# Reshaping a minibinder against a helix-turn-helix regulator

The target is a helix-turn-helix transcriptional regulator from Bacillaceae, or possibly one domain of it.

Target sequence: MKKLKSNLGWLIEKSDYNREFIRKRYGKSANTISNWCTGKSHPSVKELWDLAELLGVKVDELYTLKEEKKEEKNEQ

Starting binder: DELSDEEVFEILDIIFNFIIDALEALSDPNISPAGERRVIATLRAAVNAFKRLFRSLSPKRRHLRRLVSDLIKLVERFLRRLEQQ

Every structure and effect described here comes from a structural model, so it is plausible but untested by experiment.

The 85-residue binder meets the target with its first and third helices. On helix 1, Phe9, Leu12, Asp13 and Phe16 gather around target Val45, while Leu23 and Leu26 reach target Leu4 and Lys2. Helix 3 runs from target Trp49, met by His63, Leu64 and Leu67, past target Lys58 and Asp60 to the strand carrying target Tyr63 to Leu65.

Each trial alters the working design, the best one so far, and is judged against it. Changes always refer to binder residues.

## 1. L12F

L12F is predicted to weaken affinity for the target. Phenylalanine rests against target Val45 just as leucine does. Elsewhere, binder Leu23 gains target Leu65, but binder Leu64 loses target Trp49. The rigid ring may nudge the helices out of their fit, and leucine stays.

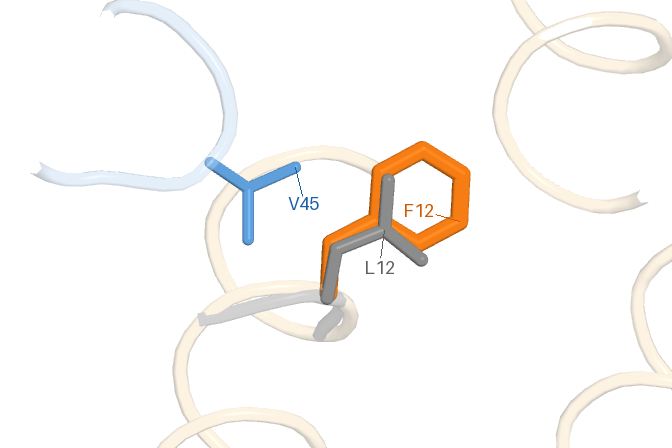
L12F beside target Val45, with the old side chain in gray, the new one in orange and target residues in blue. Dashes in these pictures mark polar contacts in a single prediction; a bond that most other predictions lack is treated as absent in the text.

## 2. N48P + H63F

With N48P + H63F, affinity will probably fall sharply. Position 48, in helix 2, has no lasting target contact either way, but proline tends to disrupt helices. Phe63 loses the histidine's contact with target Trp49, and binder Leu64 lets go too. Either change could be responsible, and neither is kept.

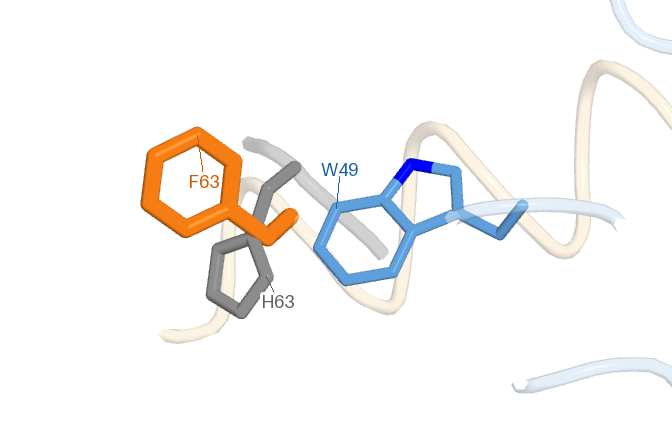
H63F with target Trp49.

## 3. D13Y + L71Q

Adding D13Y + L71Q should make binding much weaker. Asp13 lies against target Ser44 and hydrogen-bonds to the backbone of target Val45, while Leu71 grazes target Val45 and Val59. The variant cannot be placed reliably, so its contacts are unknown. Tyrosine may crowd the backbone site, or glutamine may disturb a nonpolar patch. Both are dropped.

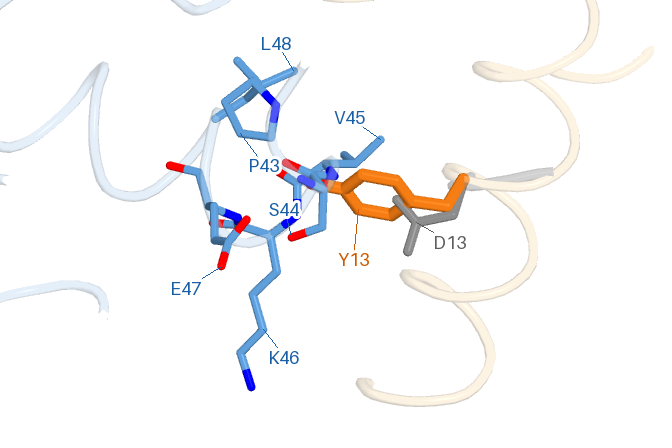
D13Y, laid onto the earlier design's pose, with target Pro43 through Leu48.

## 4. D70R

D70R is predicted to improve affinity. On helix 3, Asp70 puts a negative charge beside the equally negative target Asp60. Arginine turns that repulsion into a salt bridge and lies along target Lys58. It shares the lysine's positive charge, but the bridge apparently outweighs that cost. Arg70 joins the working design.

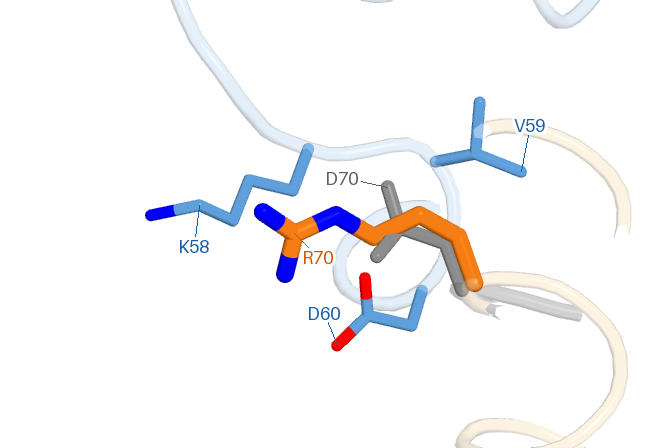
D70R with target Lys58, Val59 and Asp60.

## 5. L64I

With L64I, affinity will probably stay put. Leucine sits against target Trp49, whereas isoleucine, branched closer to the backbone, only brushes it. Close contact here seems to contribute little, and the working design keeps leucine.

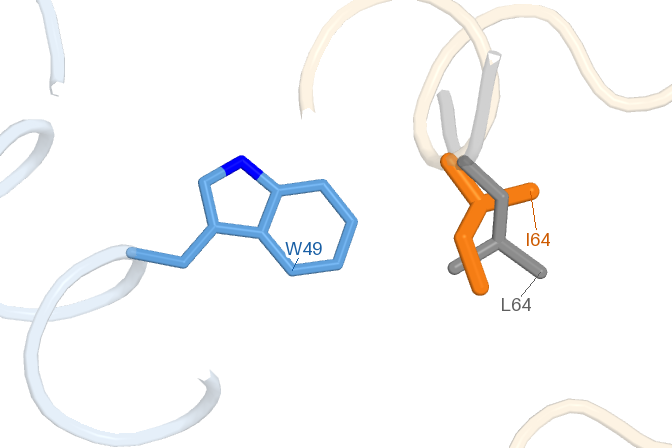
L64I beside target Trp49.

## 6. L82V

Adding L82V should make little difference to binding. Near the end of helix 3, leucine touches target Lys2 and Leu65. The shorter valine hardly reaches them, and binder Leu74 loses target Tyr63. This edge of the interface appears to tolerate a smaller nonpolar residue, but the change is not kept.

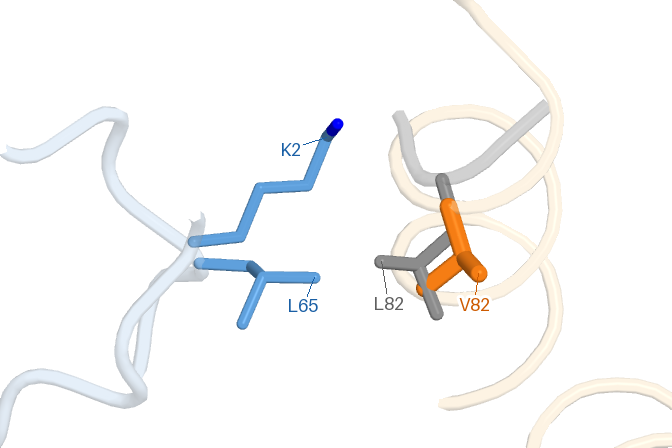
L82V with target Lys2 and Leu65.

## 7. R81V + L82I

R81V + L82I is predicted to raise affinity. Val81 gives up arginine's hydrogen bond to the backbone of target Leu65, but nestles against that residue and target Lys2. Ile82 keeps Leu65 and releases Lys2. That lysine now forms backbone hydrogen bonds with binder Leu26 and Ser27 and a salt bridge with binder Glu36, although a few contacts fade elsewhere.

Removing a long, positive side chain may let the target's N-terminal strand settle against the binder, but the trial cannot separate the two changes. Both enter the working design.

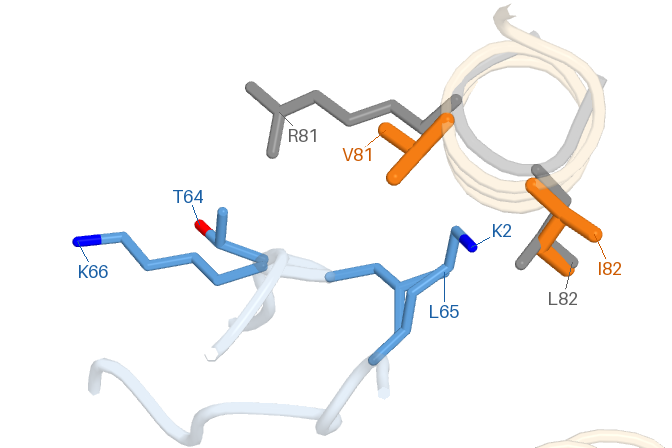
R81V + L82I with target Lys2, Thr64, Leu65 and Lys66.

## 8. L74N

With L74N, affinity will probably drop steeply. Leu74, midway along helix 3, lies against target Asp60 and Tyr63. With asparagine there, the model finds no dependable binding arrangement. A polar amide is likely a poor substitute for leucine beside the tyrosine ring, so Leu74 remains.

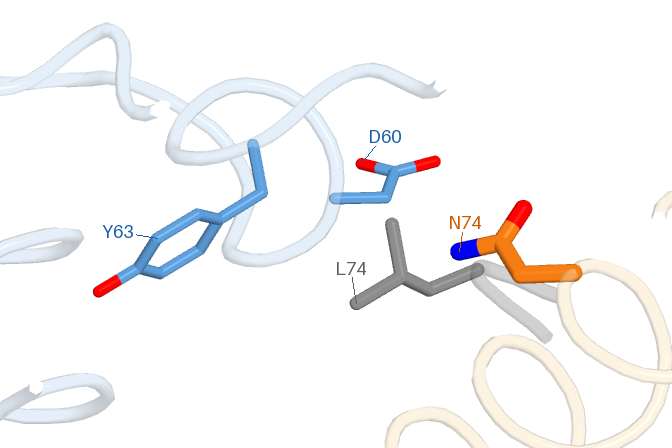
L74N with target Asp60 and Tyr63.

## 9. P29Y + L67M

Adding P29Y + L67M should make binding much weaker. The loop residue Pro29 rests on target Met1, which tyrosine only skims. Leu67 spans target Val45, Trp49 and Val59, and methionine misses Val59. Despite some new contacts elsewhere, binder Phe9 loses target Val45 and Trp49, and binder Phe16 loses target Tyr63. Either change might loosen helix 1 in this way, and both are discarded.

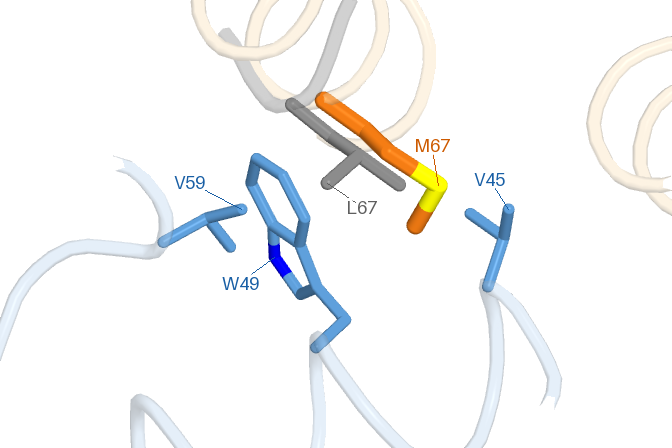
L67M with target Val45, Trp49 and Val59.

## 10. R70F + K73F

R70F + K73F is predicted to weaken affinity greatly. Phe70 touches target Val59 and Asp60 but cannot form arginine's salt bridge, and Phe73 loses lysine's faint contact with Asp60. Binder Phe9 and Phe16 lose the same contacts as in trial 9. Stripping positive charge from around the target's aspartate is a likely cause, consistent with trial 4. Neither change is kept.

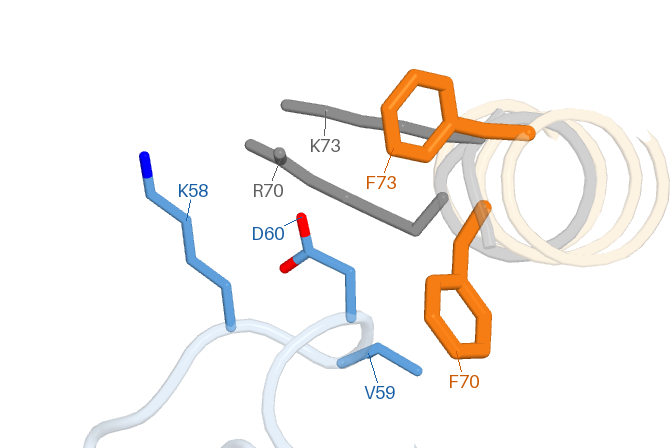
R70F + K73F with target Lys58, Val59 and Asp60.

## 11. L26F

With L26F, affinity will probably decrease. Phenylalanine still touches target Lys2, but the backbone hydrogen bonds from binder positions 26 and 27 to that lysine disappear, as does its salt bridge with binder Glu36. Binder Arg77 also loses its bridge to target Asp60. The larger ring may hold the target's strand away, so leucine stays.

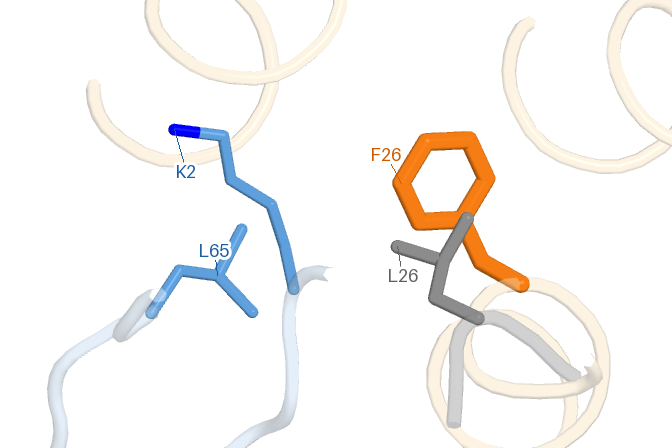
L26F with target Lys2 and Leu65.

## 12. N17G + L64I

Adding N17G + L64I should leave binding about the same. Glycine removes Asn17's hydrogen bond to target His42, and Ile64 again only brushes target Trp49. The backbone bond between binder Leu26 and target Lys2 also goes. Neither hydrogen bond seems essential in itself, and the working design is unchanged.

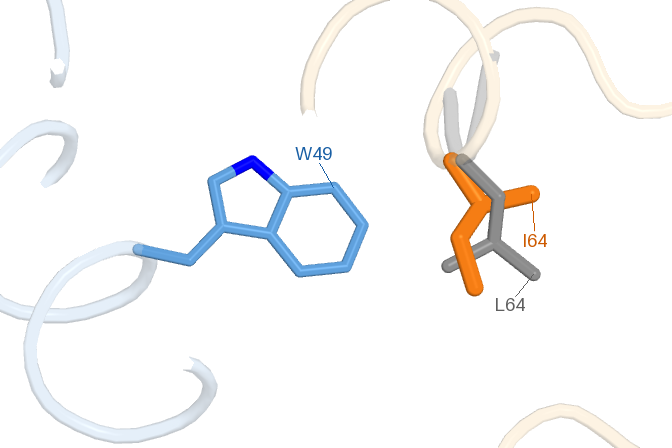
L64I with target Trp49.

## 13. D13Q + L26Q

D13Q + L26Q is predicted to lower affinity. Gln13 preserves the contact with target Ser44 and the bond to the backbone of target Val45, whereas Gln26 loses its backbone bond to target Lys2 and scarcely reaches it. Binder Phe16 and Asn17 also leave target His42, and Phe16 loses target Tyr63. Position 26 shows the clearer local damage, but the lost charge at 13 could matter too. Both changes are dropped.

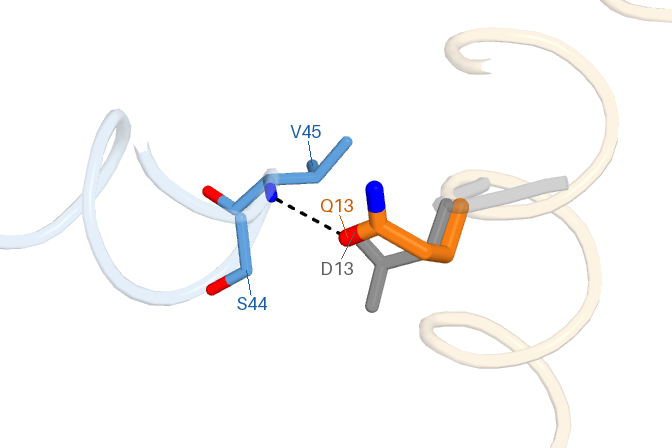
D13Q with target Ser44 and Val45.

## 14. L67Y + I82T

With L67Y + I82T, affinity will probably fall a long way. Tyr67 keeps leucine's partners and adds hydrogen bonds to the backbone of target Val45 and Trp49, while the polar Thr82 hardly reaches target Leu65. Binder Phe16, Pro29 and Glu36 lose target Tyr63, Met1 and Lys2, respectively. Tyrosine's bulk or threonine's polarity may be at fault, and the new bonds evidently do not compensate. Neither is kept.

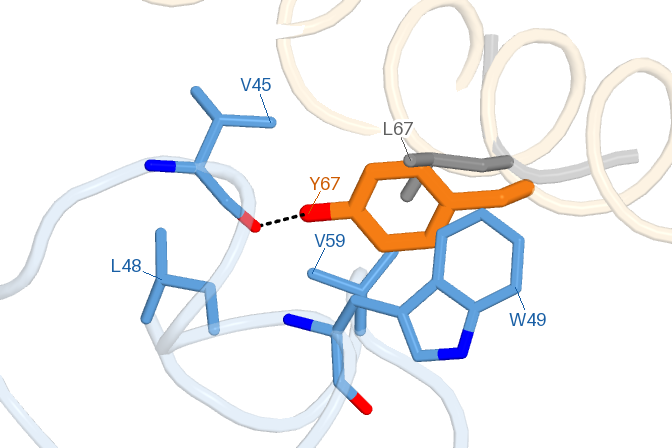
L67Y with target Val45, Leu48, Trp49 and Val59.

## 15. L12M + L64F

Adding L12M + L64F should leave binding essentially as it is. Met12 still meets target Val45, and Phe64 still meets target Trp49. Binder Phe9 and Leu67 lose Val45, while binder Asp13 gains it. Flexible methionine may fit position 12 more easily than the ring of trial 1. The working design keeps both leucines.

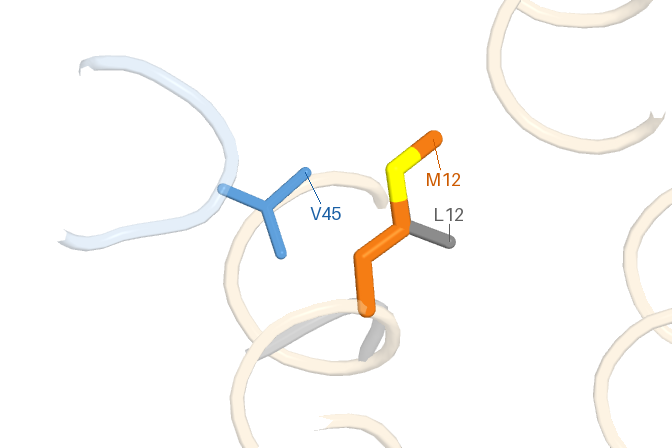
L12M beside target Val45.

## 16. L26F + E36Q

L26F + E36Q is predicted to reduce affinity. Phe26 again touches target Lys2 without the backbone bonds from binder positions 26 and 27. On helix 2, the neutral Gln36 cannot make glutamate's salt bridge to that lysine. L26F alone already breaks this bridge, so the trial says little about Glu36 itself. Both changes are set aside.

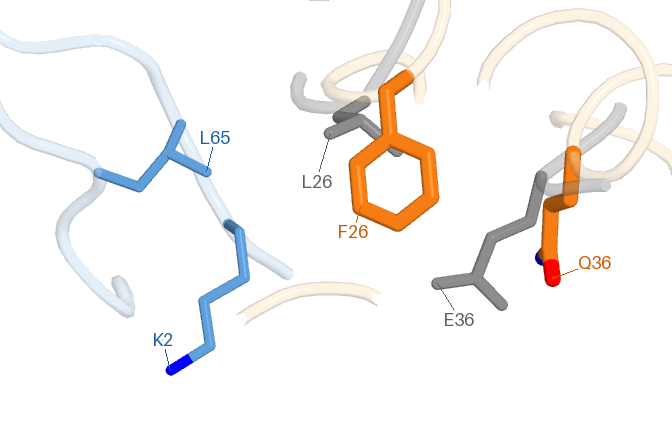
L26F + E36Q with target Lys2 and Leu65.

## 17. L64F

With L64F alone, affinity will probably hold steady. The ring takes over leucine's contact with target Trp49, and binder Phe9 loses target Val45. Leucine, isoleucine and phenylalanine all fare alike here, suggesting a forgiving position. Leu64 stays.

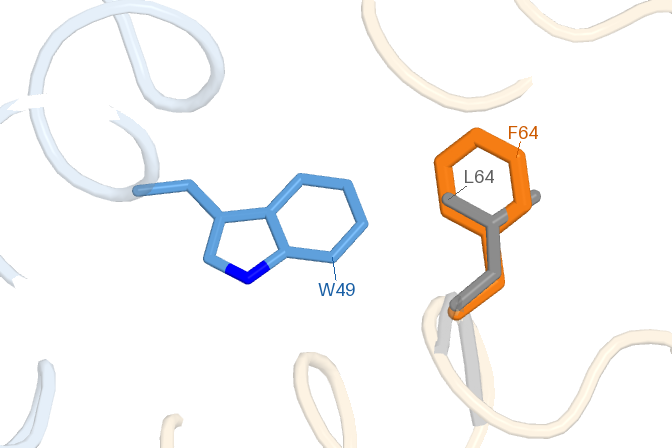
L64F beside target Trp49.

## 18. F78R

Adding F78R should make binding far weaker. Phe78, on helix 3, sits against target Leu4 and Leu65, and the arginine variant has no reliably modelled position on the target. A charged group is probably costly to bury against these leucines, so phenylalanine remains.

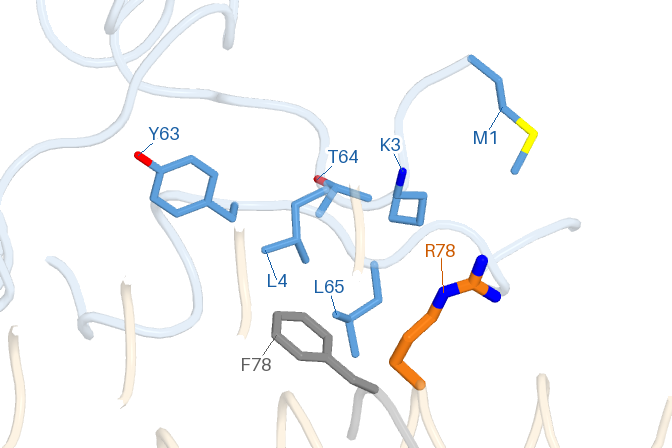
F78R with target Met1, Lys3, Leu4, Tyr63, Thr64 and Leu65.

## The resulting design

The best design carries D70R + R81V + L82I. It has a confidently modelled interface and is predicted to bind far better than the starting design.

Final binder: DELSDEEVFEILDIIFNFIIDALEALSDPNISPAGERRVIATLRAAVNAFKRLFRSLSPKRRHLRRLVSRLIKLVERFLRVIEQQ

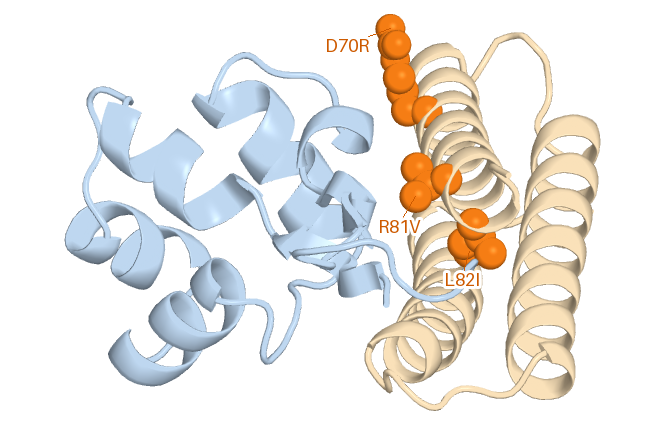
The whole final complex, with the target in pale blue, the binder in pale orange and side chains that differ from the start as orange spheres.

## What this target wants

The predictions favor nonpolar side chains along helix 3: leucine at 74 against target Tyr63, phenylalanine at 78 against target Leu4 and Leu65, and the Val81 and Ile82 pair beside Leu65. They also favor positive charge facing target Asp60, supplied by binder Arg70 and Arg77.

Around target Val45 and Trp49, the modelled interface rests on binder Phe9, Phe16, Leu67 and a leucine or methionine at 12, with Asp13 bonding to the target backbone. Phe9 and Phe16 are never varied, and positions 13 and 67 change only in pairs, so their needs are less certain. At target Lys2, the predictions favor leucine at binder position 26, supported by the backbone of Ser27 and the charge of Glu36. Position 64 accepts several nonpolar residues, and Asn17 appears dispensable.

The predictions argue against asparagine at 74, arginine at 78, phenylalanine at 12 or 26, and negative or aromatic residues replacing the positive ones near target Asp60.